# Reshaping a minibinder against a DUF2846 domain

The surface this binder covers is a patch of strands and loops, with hydrophobic side chains, including a tryptophan and a leucine, alongside charged residues and exposed backbone groups. It belongs to a DUF2846 domain-containing protein from Gammaproteobacteria.

Target sequence: MQAFSHLSLSRRRVGPGLFSSLLAALFLAASFPVQAQDDALPFAKPGEDSAMIVGALGRPAQYIYPVEFIEIDGKNIHPREVMWLEPGEYELTVRAFITNPPGLRSGARSRSNEDNNRITVVVEAGKEYSIGVKYDASRPASRYNTVVYRVEQN

The 82-residue starting minibinder: SEEDEEEIEELLERIENGEASRETLRRLKRRLIRRARRRGKRYLVADINRSFRRIQRVLRDGYEQGPAEVAVVARAFVRAVL

Here is the predicted structure of the unmutated complex.
């Protein structure tokens, strides 16, 4: 069933241990390099050769709110709170879940949230990157910003 | 209480071993919310509800990283609520 056809899509066809068939098959021998532009997204298998990117939880005591990831390098993805990517540099777009925001006035807050929901990160194998949206009252033009607030080695 | 902690750990272990189901996630969610309220962590309740609703959909949708996401999210909330 995953046959897309042709395929192309990755993943086909002889394999086992195998991830389902197939897909991978096509080896894209080409797999390398050049392409990524088949709309291929840089997802990797969980493990020591990938970077884990986490948006769940945040850090409430520091006004860092949880997020879900909705785009990688401008391409839509199935929204998720955790993902594993190949090592590399990415621009991530998030949607934050802000509760009990400081400063109860409405104002430019919504515009700031929209303009600052992206972050560029360089991620490495075997590391976990925690990302959230942080409120910072000292930045009146951009009070909410996407940040990496913790990096751990695994 | 220790009984709640043991049940939470047992449910988490099942999820991490690939035995996640909608019922298992719903049971874990309810226990986490109850414990968060008792431990003065009521601020987590909205996040628990949102994230558990999301990972139940992840189980249904079946994309390749989904089971791993479910396990990591569940563990993150267990550690936060402890």
């Amino acid at each position: 069933m995953q046959a897309f056809s042709h395929l192309s899509l990755s993943r086909r066809r002889v394999g086992p241990g195998l991830f389902s068939s197939l897909l991978a098959a096509l080896f894209l021998a080409a797999s390398f390099p050049v392409q990524a532009q088949d709309d291929a997204l840089p997802f990797a298998k969980p493990g020591e050769d990938s970077a884990m990117i986490v948006g769940a939880l945040g850090r409430p005591a520091q006004y860092i709110y949880p997020v879900e990831f909705i785009e990688i390098d401008g391409k839509n993805i199935h929204p998720r709170e955790v993902m594993w990517l190949e090592p590399g540099e990415y621009e991530l777009t998030v949607r934050a879940f802000i509760t009990n925001p400081p400063g109860l006035r409405s104002g430019a807050r919504s515009r700031s949230n929209e303009d600052n929901n992206r972050i560029t990160v360089v991620v490495e194998a075997g590391k976990e990157y925690s990302i959230g949206v942080k409120y910072d009252a000292s930045r009146p033009a951009s009070r909410y910003n996407t940040v990496v607030y913790r990096v751990e080695q695994n | 209480s220790e009984e709640d902690e043991e049940e939470i750990e047992e449910l988490l272990e099942r999820i991490e071993n690939g035995e996640a189901s909608r019922e298992t996630l719903r049971r874990l969610k309810r226990r986490l919310i109850r414990r968060a309220r008792r431990r003065g962590k009521r601020y987590l309740v909205a996040d628990i509800n949102r994230s558990f609703r999301r990972i139940q959909r992840v189980l249904r949708d079946g994309y390749e990283q989904g089971p791993a996401e479910v396990a990591v999210v569940a563990r993150a909330f267990v550690r936060a609520v402890l």

The binder's third helix makes mostly polar contacts, while its fourth covers the hydrophobic side chains. All structures and effects on binding here are computed, not measured. Each round mutates the incumbent, the best design so far, and is judged against it.

## Round 1: Ser51 to Gln

Ser51 to Gln, in helix 3, ranks far worse. Serine hydrogen bonds to the target's Glu81. Glutamine keeps that bond and adds one to the backbone of target Ala56, while binder Arg54 gains a salt bridge to Glu81. These apparent gains do not explain the result.

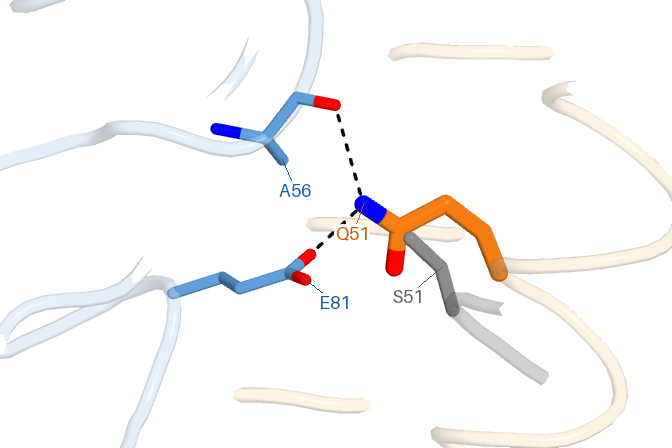
Ser51 to Gln, with the old side chain in gray, the new one in orange, and target Ala56 and Glu81 in blue. In every panel, a dashed line is a polar contact in that particular model; only those that persist from model to model count as bonds in the text.

## Round 2: Asp47 to Ser and Phe77 to Asn

Together, Asp47 to Ser and Phe77 to Asn are expected to hurt. In helix 3, position 47 loses a glancing contact with target Pro66. In helix 4, phenylalanine rests against target Leu57, which asparagine only grazes. The binder's Ala80 also leaves Leu57, and its Ser51 loses the bond to target Glu81. A polar amide probably covers leucine poorly, though neither mutation is tested alone.

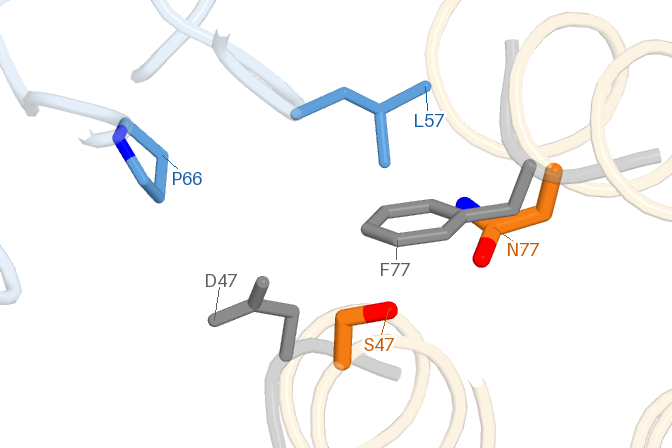
Phe77 to Asn and Asp47 to Ser, with target Leu57 and Pro66.

## Round 3: Arg50 to Tyr and Asp61 to Val

The helix 3 pair Arg50 to Tyr and Asp61 to Val is computed to be strongly unfavorable. Arg50 normally forms a salt bridge with target Glu81 and leans on target Phe97, while Asp61 hydrogen bonds to target His78. The variant cannot be placed reliably, so its contacts are unknown. Losing one or both charged groups is a plausible cause.

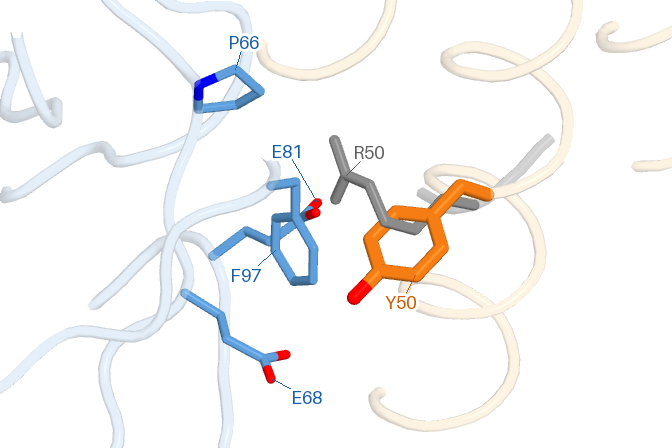
Arg50 to Tyr, overlaid on the incumbent's pose, with target Pro66, Glu68, Glu81 and Phe97.

## Round 4: Tyr63 to Arg and Gln65 to Met

With Tyr63 to Arg and Gln65 to Met, the design ranks much worse. Tyr63, in a loop, lies against target His78 and Arg80. Gln65, in helix 4, contacts target Phe43 and Trp84 and hydrogen bonds to the target backbone at Ala44 and Trp84. Neither replacement holds a lasting contact, the binder shifts, and its Glu69 loses a bond to the backbone of target Glu81. Arginine may be repelled by Arg80, and methionine cannot reproduce the amide's bonds; either could contribute.

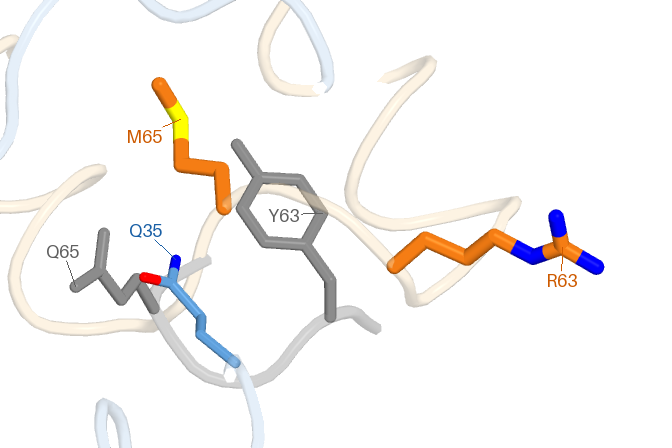
Gln65 to Met and Tyr63 to Arg, with the old binder overlaid on the new pose and target Gln35 drawn.

## Round 5: Ala68 to Met

Ala68 to Met, in helix 4, is computed to be unfavorable. Methionine keeps alanine's contact with target Trp84 and reaches target Pro46. However, binder Gln65 loses its packing and hydrogen bond with Trp84, and binder Arg54 loses its bond to the backbone of target Pro79. The extra reach seems not to repay those losses.

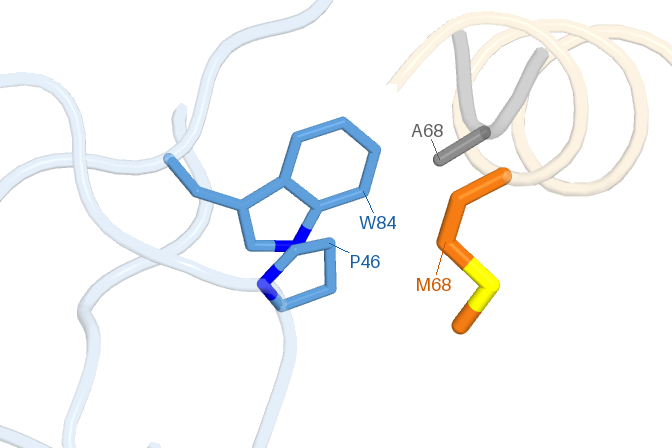
Ala68 to Met, with target Pro46 and Trp84.

## Round 6: Val72 to Phe

Val72 to Phe ranks about the same and is not kept. This helix 4 valine sits on the target's strand residues Met52, Val82 and Trp84. Phenylalanine trades Trp84 for target Val54 and Glu128, while binder Ala80 leaves target Leu57. The gains and losses may cancel.

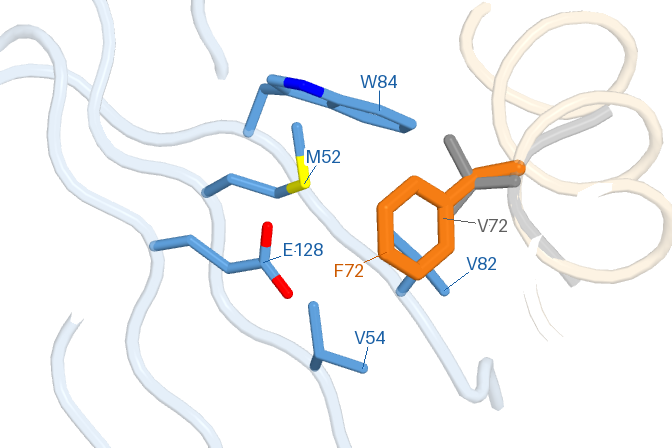
Val72 to Phe, with target Met52, Val54, Val82, Trp84 and Glu128.

## Round 7: Ala68 to Ile and Glu69 to Trp

Combining Ala68 to Ile with Glu69 to Trp is expected to hurt greatly. In the incumbent's helix 4, Ala68 touches target Trp84, and Glu69 lies along the target's Arg80 and Val82 while bonding to its Glu81 backbone. No dependable placement emerges for the variant. Added bulk or the loss of that bond could be responsible.

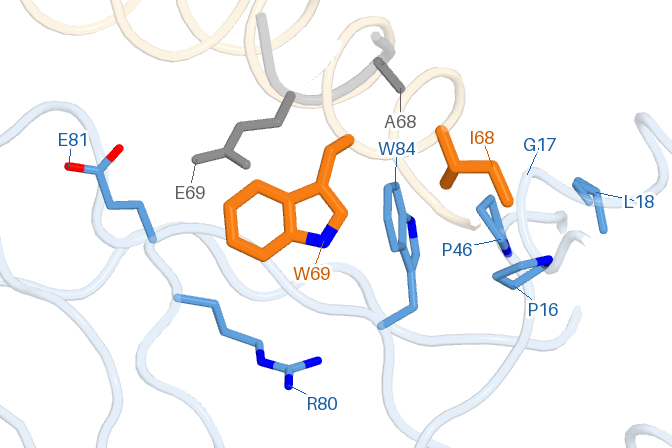
Glu69 to Trp and Ala68 to Ile, with target residues including Pro46, Arg80, Glu81 and Trp84.

## Round 8: Ala76 to Ile

Ala76 to Ile ranks better and is carried forward in a new incumbent. Both side chains contact target Leu57 from helix 4, though binder Ala80 now loses its own contact there. The larger, branched isoleucine probably covers the leucine more fully.

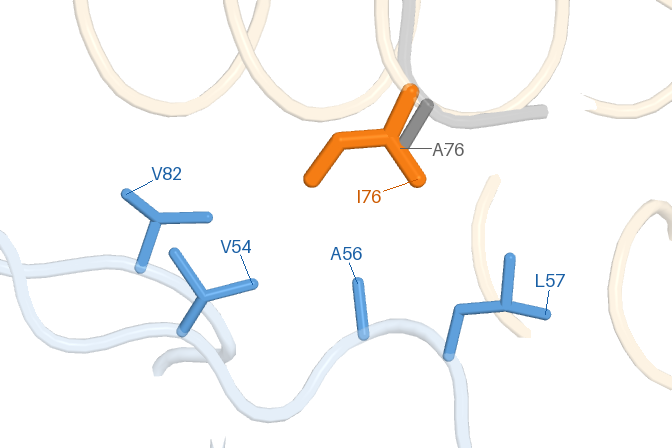
Ala76 to Ile, with target Val54, Ala56, Leu57 and Val82.

## Round 9: Ser51 to Gln

In the Ile76 incumbent, Ser51 to Gln is computed to be unfavorable. Glutamine again keeps the bond to target Glu81 and adds one to the backbone of target Ala56. Binder Arg50 loses target Pro66, and binder Gln65 loses target Phe43 and its bond to target Trp84. Those losses may matter, but they do not occur in round 1.

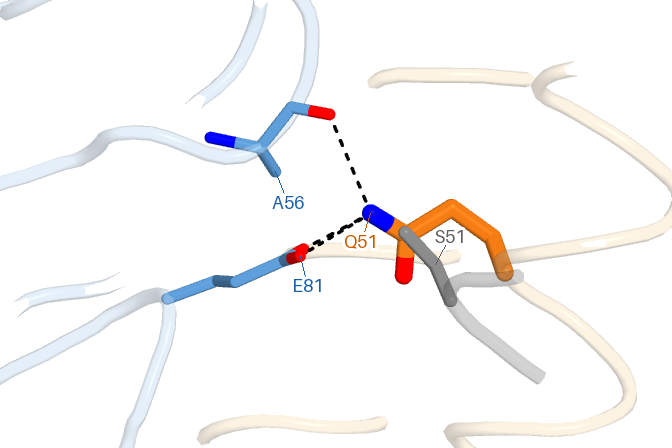
Ser51 to Gln, with target Ala56 and Glu81.

## Round 10: Ala68 to Tyr and Val72 to Ala

Ala68 to Tyr with Val72 to Ala is expected to help, and both join Ile76 in the incumbent. Tyrosine keeps target Trp84 and adds target Pro46, both good partners for an aromatic ring. One helical turn away, alanine gives up target Met52 but retains Val82 and Trp84. Binder Ile76 gains target Val54, while binder Glu69 leaves Val82.

Methionine at position 68 also reaches Pro46 yet ranks worse, so that contact alone is not enough. Here binder Gln65 keeps its bonds, and the smaller residue at 72 may let the helix settle. The credit belongs to the pair.

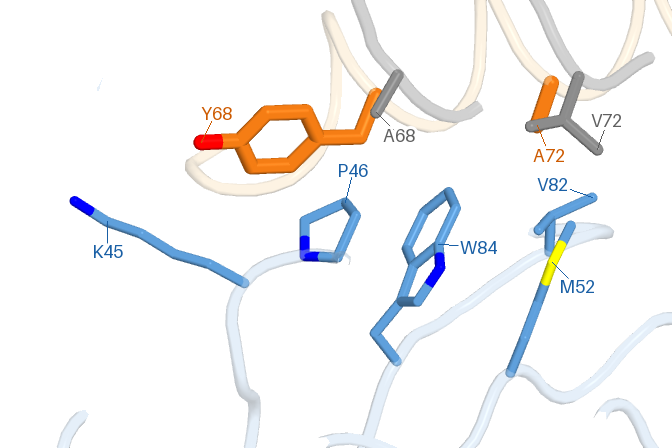
Val72 to Ala and Ala68 to Tyr, with target Lys45, Pro46, Met52, Val82 and Trp84.

## Round 11: Ser51 to Gln and Gln65 to Glu

Pairing Ser51 to Gln with Gln65 to Glu ranks far worse. Gln51 keeps target Glu81 and both touches and bonds to target Ala56, whose backbone binder Arg50 no longer holds. Glu65 loses glutamine's bonds to target Ala44 and Trp84 and only brushes target Phe43 and Arg80. Disturbing both helices at once may account for the large drop.

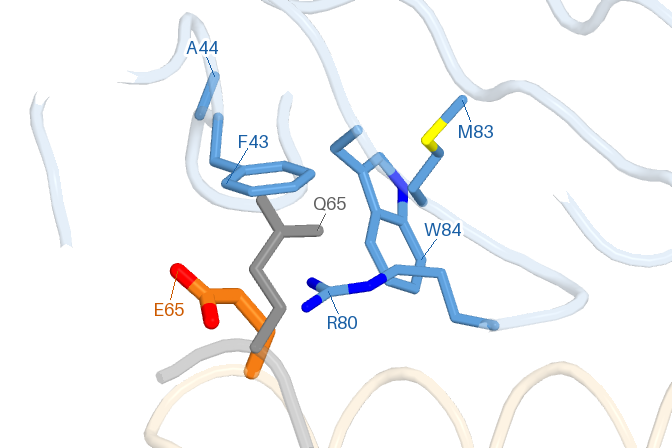
Gln65 to Glu, with target Phe43, Ala44, Arg80, Met83 and Trp84.

## Round 12: Gln65 to Glu

Alone, Gln65 to Glu is computed to be roughly neutral and is not adopted. Glutamate gives up both backbone bonds but stays on target Phe43 and forms a salt bridge with target Arg80, while binder Tyr68 gains target Lys45. These contacts appear to compensate, suggesting that the previous drop depends on Gln51.

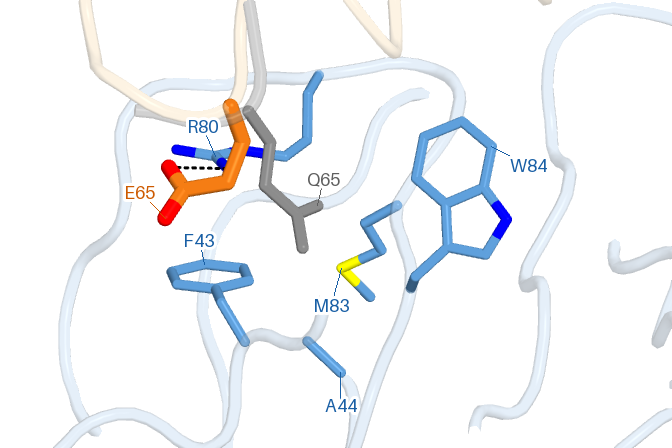
Gln65 to Glu, shown with the target's Phe43, Ala44, Arg80, Met83 and Trp84.

## Round 13: Ser51 to Gln and Glu64 to Pro

Ser51 to Gln plus Glu64 to Pro is computed to be highly unfavorable. Gln51 again adds target Ala56 to its Glu81 contact. Binder Arg50 loses target Ala56 and Pro66, and binder Arg54 exchanges packing against target Pro79 for a salt bridge to Glu81. Loop position 64 has no stable target contact before or after, though proline could restrict the turn into helix 4.

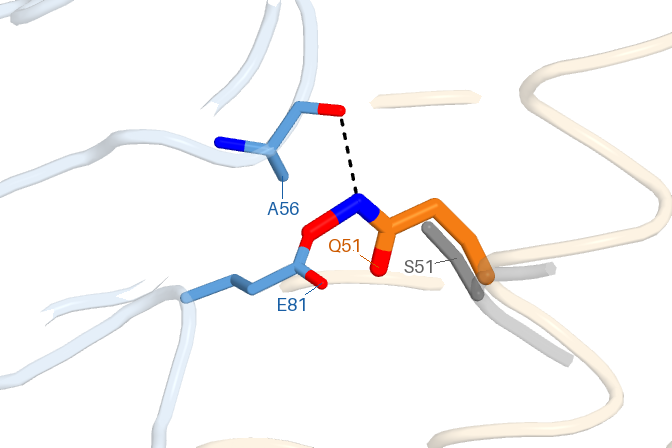
Ser51 to Gln beside target Ala56 and Glu81.

## Round 14: Ser51 to Gln

By itself in this incumbent, Ser51 to Gln is expected to hurt. Like serine, glutamine bonds only to target Glu81. Binder Arg54 makes the same exchange as in round 13, and binder Phe77 and Ala80 gain target Ala56 and Leu57, respectively. No lost contact is common to all Gln51 variants; the longer side chain may simply fit poorly among its polar neighbors.

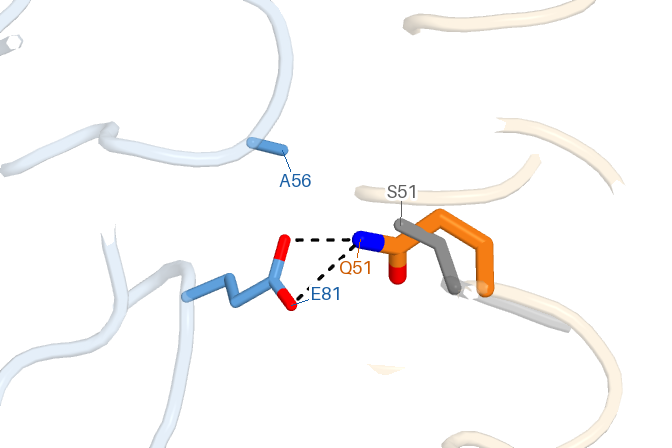
Ser51 to Gln, shown with the target's Ala56 and Glu81.

## Round 15: Ile33 to Val

Ile33 to Val is expected to make little difference, and the incumbent stays. Neither side chain engages the target steadily from helix 2, which fits the lack of effect.

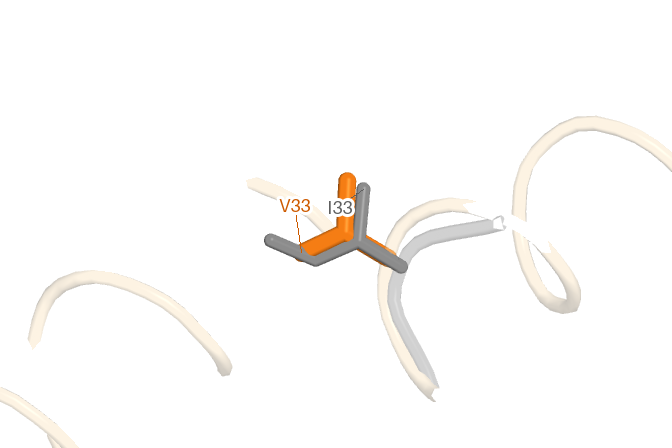
Ile33 to Val, with no target residue near enough to draw.

## Round 16: Arg35 to Met and Gly66 to Ala

The design with Arg35 to Met and Gly66 to Ala ranks about level with the incumbent and is not kept. Position 35, in helix 2, and position 66, in helix 4, lack persistent target contacts in either form.

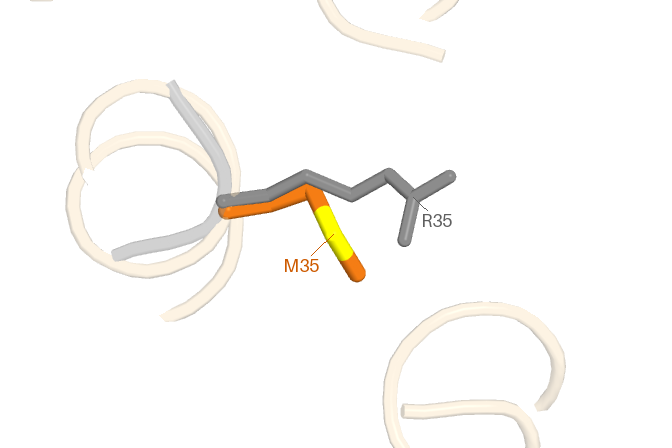
Arg35 to Met, with no target residue close enough to show.

## What this target wants from a binder

The best design overall carries Ala68 to Tyr, Val72 to Ala and Ala76 to Ile. It ranks better than the start, and its interface is predicted with confidence.

Final sequence: SEEDEEEIEELLERIENGEASRETLRRLKRRLIRRARRRGKRYLVADINRSFRRIQRVLRDGYEQGPYEVAAVARIFVRAVL

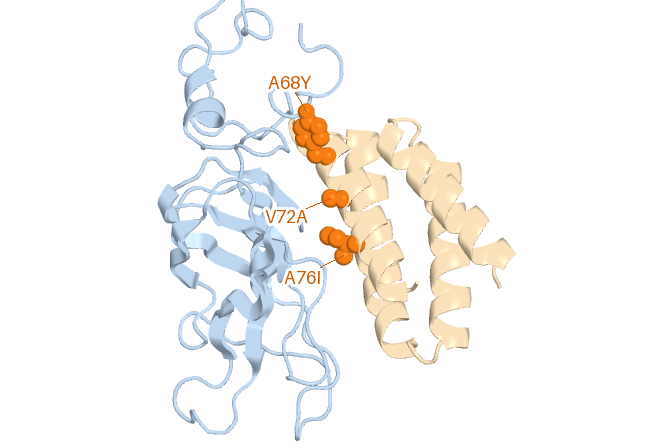
The final complex, with the target in pale blue, the binder in pale orange, and side chains changed from the start as orange spheres.

On helix 4, the predictions favor well-distributed hydrophobic bulk: Ile76 over the target's Val54, Ala56 and Leu57, Phe77 also on Leu57, and aromatic Tyr68 paired with small Ala72 across the target's Pro46, Val82 and Trp84.

They also favor retaining the polar network. Binder Arg50, Ser51 and Glu69 converge on target Glu81, binder Arg54 pairs with target Glu68, and binder Tyr63 rests on target Arg80. Position 65 accepts glutamine for backbone bonds or glutamate for a salt bridge.

The clearest thing to avoid is glutamine at 51, which ranks worse in every setting despite often adding contacts. The predictions also disfavor methionine alone at 68 and the paired mutations that remove Arg50, Tyr63, Glu69 or Phe77, although those residues' individual contributions remain unresolved.